Antibody Fv variants against a DUF2267 domain-containing protein

Target, a DUF2267 domain-containing protein from Actinomycetes: MDDREFFQTVADRTQLSRQEAADVTRATLETLAARLSAGEARDLAQELPGQLRESLRRGPGEMEVFDPEESVRRVHERTGLSEPEADRGVRAVLATLREAVSAEEYGHAMSQLGGEFARMAESVR

Starting Fv and first baseline, numbered sequentially along each chain: VH: QVQLQESGPGLVKPSQTLSLTCSFSGFSLSTPGISIGWIRQPSGKGLEWLAYIFSFGVKLYNPSLKSRLTISKDTSKNQVSLKITSVTAADTAVYFCARLGRNGLDYWGQGTLVTVSS VL: DIQMTQSTSSLSASVGDRVTITCRASQRVYNYLAWYQQKPGKAVKLLIYYASNLQSGVPSRFSGSGSGTDYTLTISSLQQEDFATYFCQQSLGSPDTFGQGTKLEIK

In silico complex, binder last:
């Protein structure tokens, strides 16, 4: 799945514009990178197309632990989308990642994110 | 009525593979967001989460055991299976399966004892 | 890993008593905290989810409270059937983790 396909899939799942879908995708991946170990963020990024890889680049420091609501709040603030739109965006990005990367790498990432994030991803067909 | 029941070998020798089955009824694992999990409890000790499997096939594993665990499902038989390779005495426990729903682990089986002994 | 600590491993009480069981997380868990009851030979029972919500079919004498890192389970008037082991569990961070348990015994 390339960048264009990824953004279009998110747009279709959220009813956002193509630009808004791209924005919510980048913000979501940046937020997930903070929640993942450096090794897992790197491994996940290697299965994604170029500009999505950059969104998973972690800075120095330890992985953070925060709830799904904090993820939505960060995306809301970074994109300017409403909280309901950001929530739909986060869910759609997690579901689109399930299709874009190998089941092995997706399972590794979701194992670090935990069951509440897995439930968010499973809420989208 | 939601029900879950574990079945297992009772006794397993060290270095062998432990295989467990959860049979369930009263719900479908094809419902989005529903998961089956495995939890174990060594005698006189606390509960340890092992794995979840979700309706769309997502698998979550406890990182401390990940290299030895395999969870799988058979939706048509309403069964979930767990394998633990290379068992030792530390794997002696009561093993539970439970449903992970919106409210947490809302339905549990009664558990099955597995003893690892030479 | 998020560690869940139940500092009291065993608690003695009489029927009719008010009982409080505590649970502390090693970091904030945002109310992703559940309470379970375990009796020998029986299926584990969910009592409280999301820190304070009573699961359907659980008697109203059970309640949960707390926030941040500190959570409690309260039984307002202890009944004979309430003598069991109680576990807290966090589901915010992976792996999901449980407290060591608090065994509630007849005094």
């Amino acid at each position: 799945m390339d960048d264009r396909e990824f953004f279009q899939t998110v747009a279709d799942r959220t009813q956002l514009s193509r630009q808004e879908a791209a924005d919510v995708t980048r913000a979501t991946l940046e937020t997930l990178a903070a929640r993942l170990s450096a090794g897992e963020a790197r491994d996940l990024a290697q299965e994604l197309p170029g500009q999505l890889r950059e969104s998973l680049r972690r800075g120095p420091g330890e992985m953070e632990v925060f709830d799904p609501e904090e993820s939505v709040r960060r995306v809301h603030e970074r994109t300017g989308l409403s909280e309901p739109e950001a929530d739909r965006g986060v869910r759609a990005v997690l579901a689109t990642l399930r299709e874009a990367v190998s089941a092995e790498e997706y399972g590794h990432a979701m194992s670090q994110l935990g069951g509440e994030f897995a439930r968010m991803a499973e809420s989208v067909r | 009525q939601v029900q879950l029941q574990e079945s297992g070998p009772g006794l397993v020798k060290p270095s062998q593979t432990l295989s467990l089955t959860c049979s369930f009824s009263g719900f479908s694992l094809s419902t989005p967001g529903i998961s089956i999990g495995w939890i174990r409890q060594p005698s006189g000790k606390g509960l340890e989460w092992l794995a979840y499997i979700f309706s769309f096939g997502v698998k979550l594993y406890n990182p401390s055991l990940k290299s030895r665990l395999t969870i799988s499902k058979d939706t048509s038989k309403n069964q979930v299976s767990l394998k633990i390779t290379s068992v030792t005495a530390a794997d002696t426990a009561v093993y539970f399966c439970a449903r992970l729903g919106r409210n947490g682990l809302d339905y549990w089986g009664q558990g099955t004892l597995v003893t690892v002994s030479s | 890993d998020i560690q869940m600590t139940q500092s009291t491993s065993s608690l003695s009480a009489s029927v009719g008593d008010r009982v409080t069981i505590t649970c502390r997380a090693s970091q904030r868990v945002y109310n992703y905290l559940a309470w379970y009851q375990q009796k020998p030979g029986k299926a584990v029972k969910l009592l409280i989810y999301y820190a304070s919500n009573l699961q359907s079919g659980v008697p109203s004498r059970f309640s949960g409270s707390g926030s941040g890192t500190d959570y409690t389970l309260t039984i307002s008037s202890l009944q004979q059937e309430d003598f069991a082991t109680y576990f807290c569990q966090q589901s915010l961070g992976s792996p999901d983790t449980f407290g060591q348990g608090t065994k509630l015994e007849i005094k």

Every structure and outcome here comes from a computational prediction rather than an assay.

1. Light-chain G93 has no stable contact with the target. Is the predicted effect of G93A on affinity positive, negative, or null? Result: Null, and the baseline stays. The added methyl group only grazes target R35, apparently too little to matter.

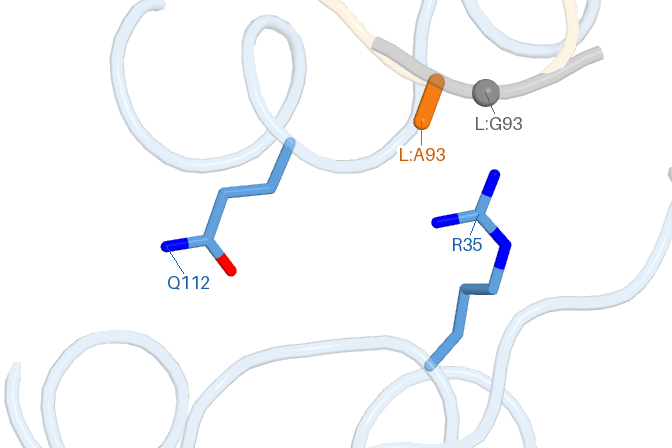
Light-chain G93A with target R35 and Q112, showing the old side chain in gray, the new one in orange and target residues in blue. Dashes in these pictures mark polar contacts in a single prediction; a bond that most other predictions lack is treated as absent in the text.

2. Heavy-chain G33, in CDR-H1, lightly touches target R119 and E122. Is predicted binding impaired by G33H? Result: Yes, impaired. The candidate cannot be placed reliably on the target, so the cause is uncertain, though a ring may not fit where glycine sits.

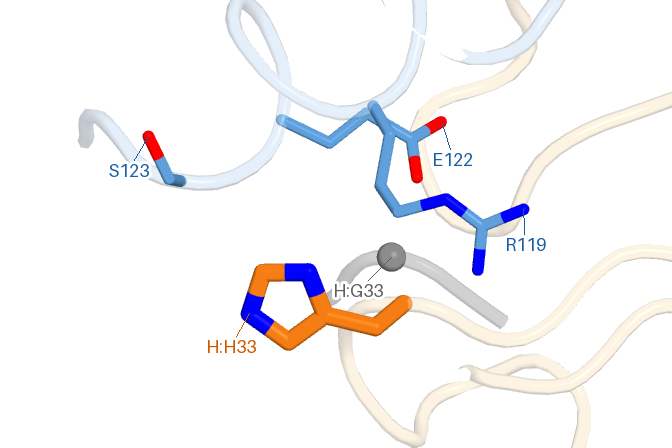
Heavy-chain G33H with target R119, E122 and S123.

3. Heavy-chain G57 grazes target E122, and heavy-chain L60 rests on target M110. Light-chain L92 lies against target V65 and D67, its backbone hydrogen-bonded to R35. How would you describe the impact of heavy-chain G57P + L60D + light-chain L92F on predicted binding? Result: Negative, most likely. No dependable pose emerges. A charge beside the greasy methionine is one possible cause, but the three substitutions cannot be separated.

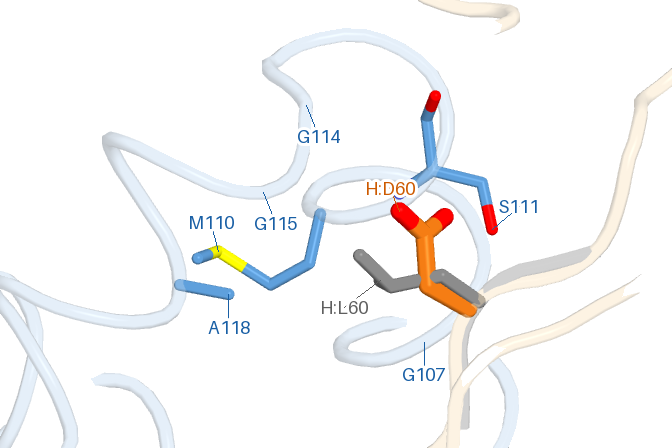
Heavy-chain L60D, overlaid on the baseline pose, with target M110, S111, G114 and A118.

4. On the heavy chain, F54 covers target A118 and E122, S55 hydrogen-bonds to target E122, and L100 brushes target R119. For heavy-chain F54P + S55K + L100E, in which direction, if any, does predicted binding move? Result: Steeply downward. The new contacts are unresolved. Proline may both remove a packing surface and distort CDR-H2, although the two new charges could also contribute.

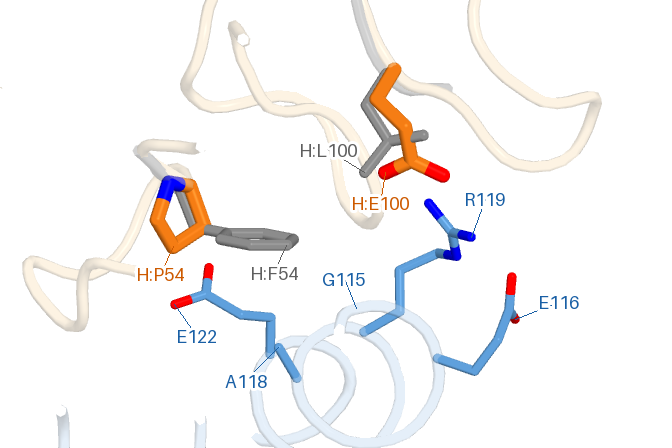
Heavy-chain F54P + L100E, overlaid on the baseline pose, with target A118, R119 and E122.

5. Heavy-chain F56 lies against target R98, E122 and R125, with a backbone hydrogen bond to E122. Heavy-chain L60 meets target M110, and light-chain Y32 meets target D67 and E116. Does heavy-chain F56T + L60V + light-chain Y32S strengthen the modelled hold on the target? Result: No, predicted binding gets much weaker. The model finds no convincing pose; shrinking three contacting side chains at once may remove too much surface.

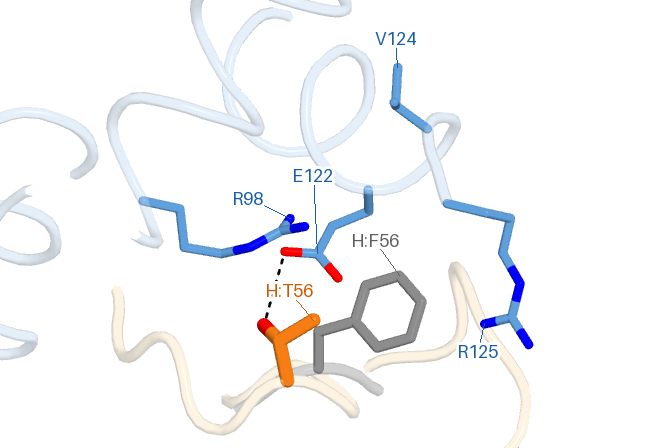
Heavy-chain F56T with target R98, E122 and R125.

6. Light-chain L92, in CDR-L3, touches target V65 and D67 and bonds through its backbone to R35. Is the predicted effect of L92V on affinity positive, negative, or null? Result: Strongly positive, and this candidate becomes the baseline. Valine keeps the same contacts. Elsewhere, heavy-chain G33 gains a backbone hydrogen bond to target E122, heavy-chain F54 and L60 reach target G115 and S111 respectively, and heavy-chain K66 loses its hydrogen bond to target H108. The shorter side chain may let the whole Fv seat better.

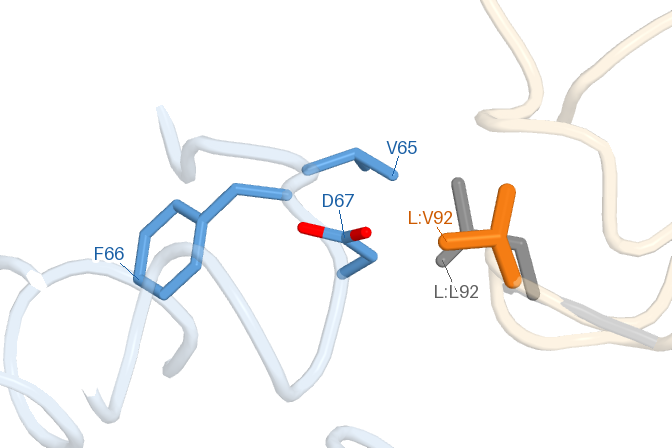
Light-chain L92V with target V65, F66 and D67.

7. Heavy-chain G101 grazes target R119, light-chain Y32 rests on target D67, P68 and E116, and light-chain D96 has no stable contact. Is predicted binding impaired by heavy-chain G101T + light-chain Y32R + D96E? Result: Not at all; it's enhanced, and all three enter the baseline. Light-chain R32 forms salt bridges with target D67 and E116, while the new threonine and glutamate only brush the target. Light-chain Y30 and V92 add contacts with target E70 and F66 respectively. A positive charge facing an acidic patch is a plausible explanation, though it is not tested alone.

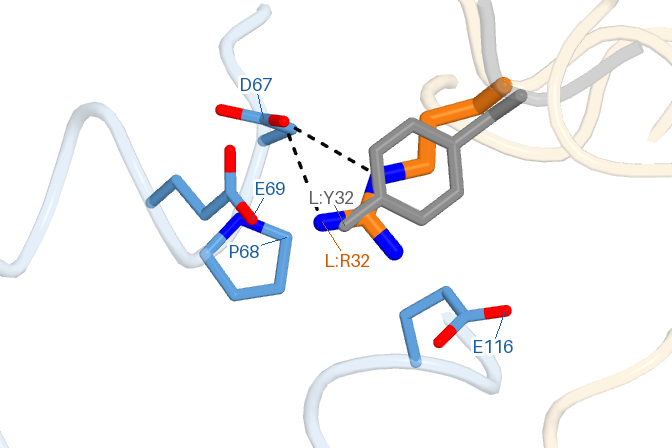
Light-chain Y32R with target D67, P68, E69 and E116.

8. Heavy-chain T101 skims target R119, and light-chain G93 skims target V65. Light-chain S94 hydrogen-bonds to the backbone of target S111 and touches Q112. How would you describe the impact of heavy-chain T101G + light-chain G93A + S94G on predicted binding? Result: Positive, most likely, and all three are carried forward. The restored heavy-chain glycine has no stable contact, light-chain A93 settles against target V65, and light-chain G94 bonds backbone to backbone with target Q112. Light-chain Q27 also meets target V65, and light-chain Y30 and E96 bond to the target backbone at V65 and G115 respectively, while the two packing contacts just gained at target E70 and F66 lapse. CDR-L3 may now fit more closely. Since G93A was neutral earlier, any benefit from it probably depends on its neighbours.

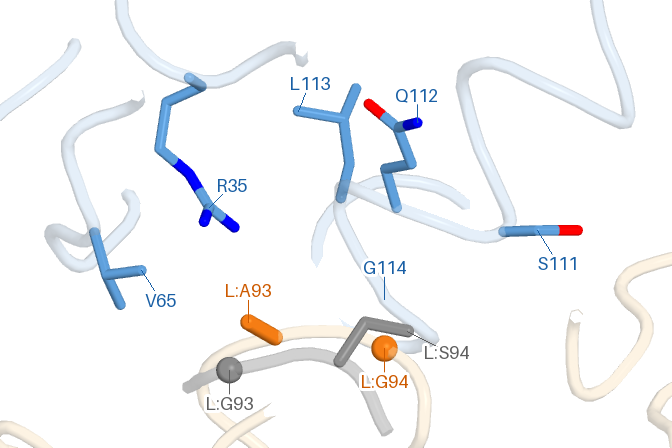
Light-chain G93A + S94G with target R35, V65, S111 and Q112.

9. The backbone of heavy-chain Y61 bonds to target S111. Light-chain Y30 and E96 bond to the target backbone at V65 and G115, and the tyrosine also covers target F66 and D67. For heavy-chain Y61R + light-chain Y30P + E96R, which way, if at all, does predicted binding shift? Result: Downward: it deteriorates sharply. No trustworthy pose is available. Losing the light-chain ring or reversing the charge at light-chain position 96 could each disrupt the bonds to the target backbone.

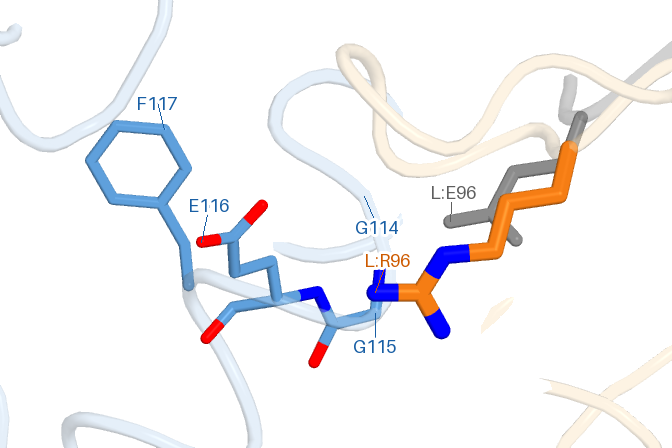
Light-chain E96R, overlaid on the baseline pose, with target G114, G115 and E116.

10. Heavy-chain P32 touches target E122, heavy-chain F54 spans target G115, A118, R119 and E122, and light-chain Y50 grazes target E116 and R119. Does heavy-chain P32R + F54D + light-chain Y50N strengthen the modelled grip? Result: No, predicted binding gets far weaker. Heavy-chain D54 retains only target E122, a like charge, and light-chain N50 has no stable contact. Heavy-chain S55 and F56 lose their backbone bonds to target E122, and the latter leaves target R125. New hydrogen bonds, from heavy-chain R32 to the target V124 backbone and light-chain S91 to target E116, apparently cannot offset the repulsion and lost packing.

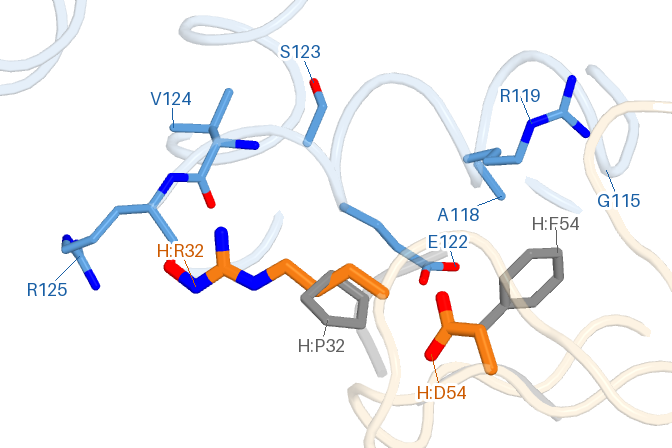
Heavy-chain P32R + F54D with target A118, R119, E122 and V124.

11. On the heavy chain, I36 has no stable contact, F56 lies against target R98, E122 and R125, and R102 touches the like-charged target R119. Is the predicted effect of heavy-chain I36V + F56A + R102E on affinity positive, negative, or null? Result: Null, so the baseline stays. Alanine gives up target R125 but keeps R98 and E122, including the backbone bond to E122, suggesting that the ring is dispensable here. The valine makes no stable contact, and the glutamate only skims target R119.

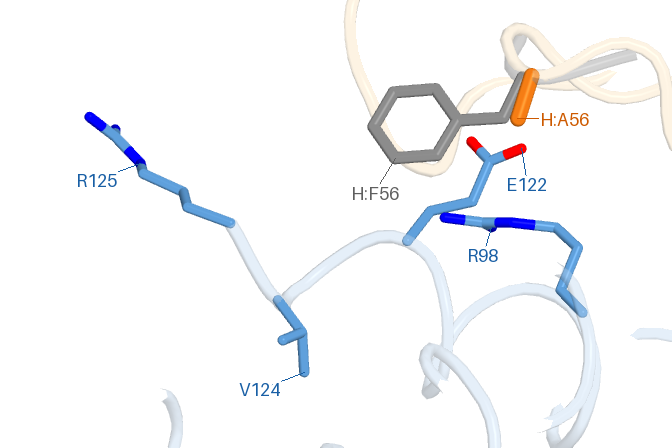
Heavy-chain F56A with target R98, E122 and R125.

12. Heavy-chain R102, in CDR-H3, holds its positive charge against target R119. Is predicted binding impaired by R102E alone? Result: No, it's preserved, and the baseline is unchanged. Glutamate still touches target R119, but without a salt bridge. Removing the like-charge pairing brings no clear gain, perhaps because water already screens it.

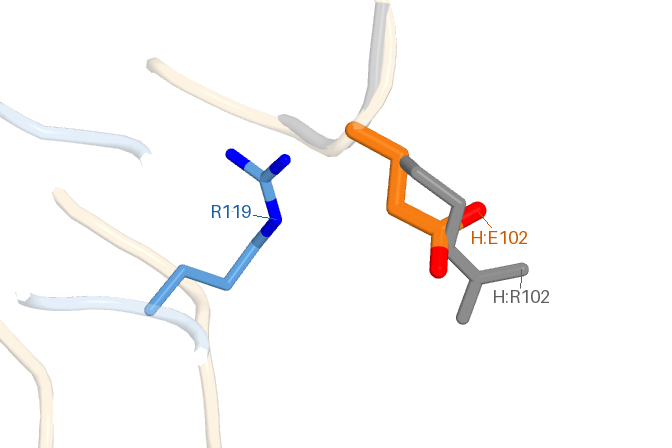
Heavy-chain R102E with target R119.

13. Heavy-chain S55 bonds through its backbone to target E122, and heavy-chain V58 nestles against target R98, Y106 and M110. Light-chain V92 contacts target R35, V65 and D67. How would you describe the impact of heavy-chain S55H + V58E + light-chain V92D on predicted binding? Result: Strongly negative, most likely. The Fv adopts a different pose, with heavy-chain E58 bonding to target Q46 and R57, light-chain D92 to target S37, G39 and R42, and heavy-chain H55 lacking a steady partner. The original site probably accommodates charges poorly in place of the two valines.

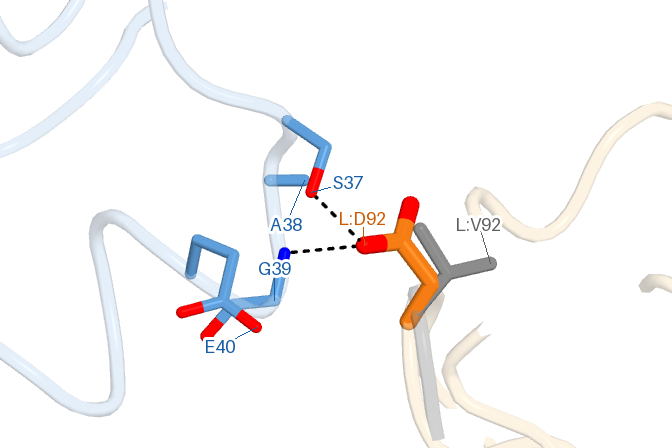
Light-chain V92D, with the baseline binder overlaid on the candidate's pose, beside target S37, A38, G39 and E40.

14. Heavy-chain S55 and F56 both make backbone bonds to target E122, the ring also touching R98 and R125. Heavy-chain L60 spans target M110, S111, G114 and A118. For heavy-chain S55L + F56Y + L60H, what is the direction of any change in predicted binding? Result: Downward: it deteriorates. The new leucine keeps its bond, but tyrosine loses both its bond and target R125, and histidine reaches only target M110 and S111. Heavy-chain F54, V58 and Y61 lose contacts with target R119, M110 and S111 respectively, although heavy-chain K66 regains its bond to target H108. Together, the substitutions seem to loosen the seating of CDR-H2.

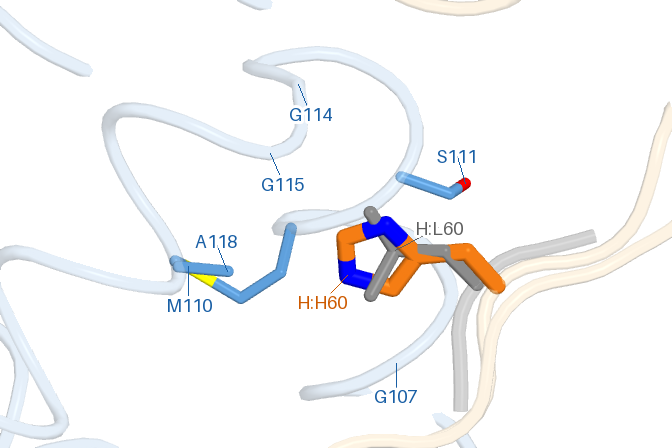
Heavy-chain L60H with target M110, S111, G114 and A118.

15. Heavy-chain S55 and Y61 make backbone bonds to target E122 and S111 respectively, and heavy-chain R102 touches target R119. Does heavy-chain S55H + Y61T + R102Q strengthen the modelled hold? Result: No, predicted binding stays roughly where it was, and the baseline stands. Both bonds survive, probably because they do not require a particular side chain. Glutamine merely brushes target R119, heavy-chain Y52 picks up target G115, and light-chain V92 loses target D67. Tolerance of histidine here also points toward the valine substitutions as the trouble in candidate 13.

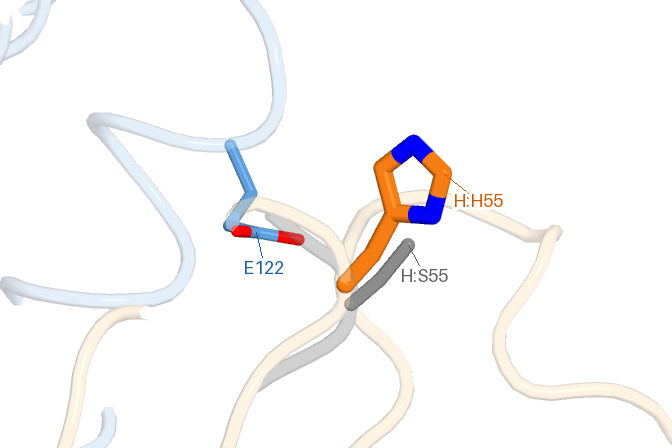
Heavy-chain S55H with target E122.

16. Heavy-chain F54 covers target G115, A118, R119 and E122, light-chain Q27 touches target V65, and light-chain G94 shares a backbone bond with target Q112. Is the predicted effect of heavy-chain F54L + light-chain Q27M + G94T on affinity positive, negative, or null? Result: Strongly negative. Leucine reaches only target A118 and E122, methionine keeps target V65, and threonine trades target Q112 for S111. Heavy-chain F56 and L60 lose target R125 and A118 respectively, and light-chain E96 loses its bond to target G115. Reduced coverage by CDR-H2 and added bulk in CDR-L3 may both contribute.

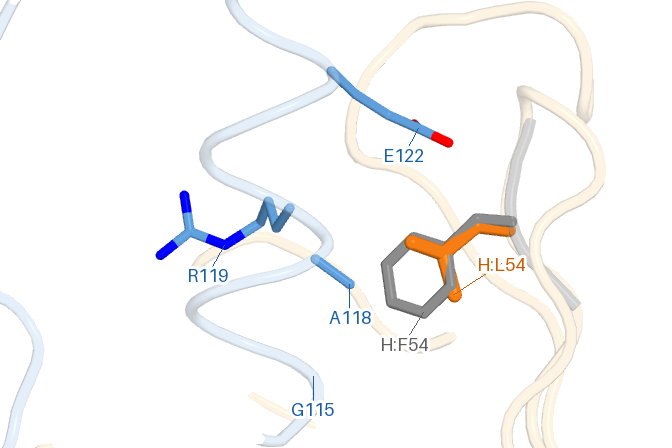
Heavy-chain F54L with target G115, A118, R119 and E122.

17. Heavy-chain G33 makes a backbone bond to target E122, heavy-chain F54 lies along the same target helix, and light-chain A93 rests on target V65. Is predicted binding impaired by heavy-chain G33H + F54H + light-chain A93F? Result: Yes, severely impaired. The pose is too uncertain to explain why. Crowding at two small positions is plausible, and heavy-chain G33H was already unfavorable alone.

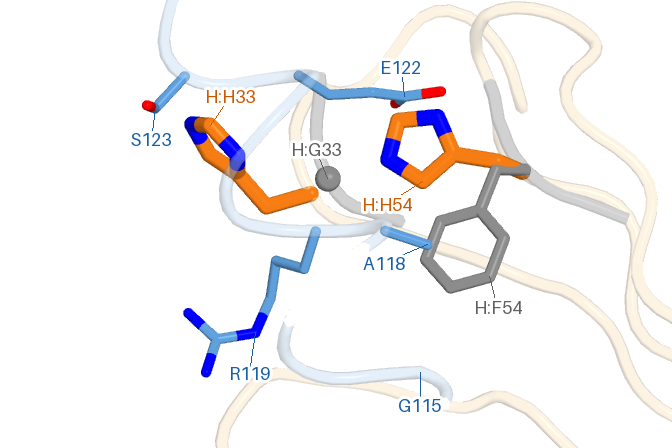
Heavy-chain G33H + F54H, overlaid on the baseline pose, with target G115, A118, R119 and E122.

The best design overall is candidate 8, predicted to bind far better than the start, with a confidently modelled interface. It carries light-chain Y32R + L92V + G93A + S94G + D96E and the starting heavy chain.

Final Fv: VH: QVQLQESGPGLVKPSQTLSLTCSFSGFSLSTPGISIGWIRQPSGKGLEWLAYIFSFGVKLYNPSLKSRLTISKDTSKNQVSLKITSVTAADTAVYFCARLGRNGLDYWGQGTLVTVSS VL: DIQMTQSTSSLSASVGDRVTITCRASQRVYNRLAWYQQKPGKAVKLLIYYASNLQSGVPSRFSGSGSGTDYTLTISSLQQEDFATYFCQQSVAGPETFGQGTKLEIK

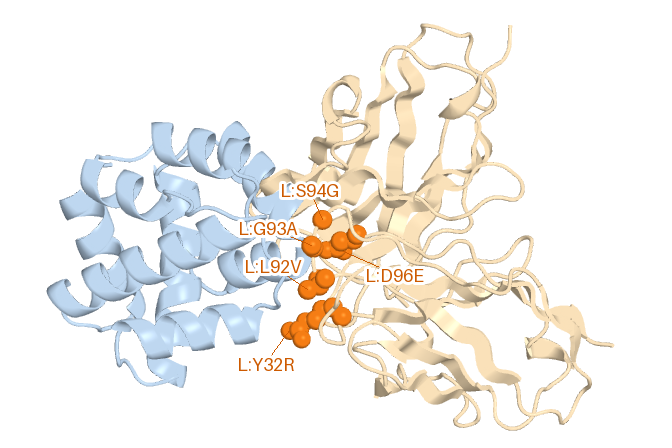
The whole final complex, with the target pale blue, the binder pale orange and side chains that differ from the start as orange spheres.

What does this target want from a binder? On the heavy chain, the predictions favor a hydrophobic CDR-H2 face: F54 along the target helix from G115 to E122, V58 against target Y106 and M110, and L60 against target M110 and A118. Target E122 is held by the backbones of heavy-chain G33, S55 and F56. Glycine is preferred to histidine at the first of these, while the other two tolerate some change, as do heavy-chain positions 61 and 102.

On the light chain, the predictions favor compact V92 against target V65 and D67, the only gain isolated to one substitution. Favored as parts of combinations are light-chain R32 facing acidic target D67, E69 and E116, and small light-chain A93 and G94 beside target V65 and Q112. Light-chain Y30 and E96 add hydrogen bonds to the target backbone.

The predictions argue against replacing heavy-chain F54, putting charged or polar groups at heavy-chain positions 58 and 60 or light-chain position 92, and adding bulk at light-chain positions 92 to 94. Most of these cautions come from combined substitutions, so each residue's share remains an inference.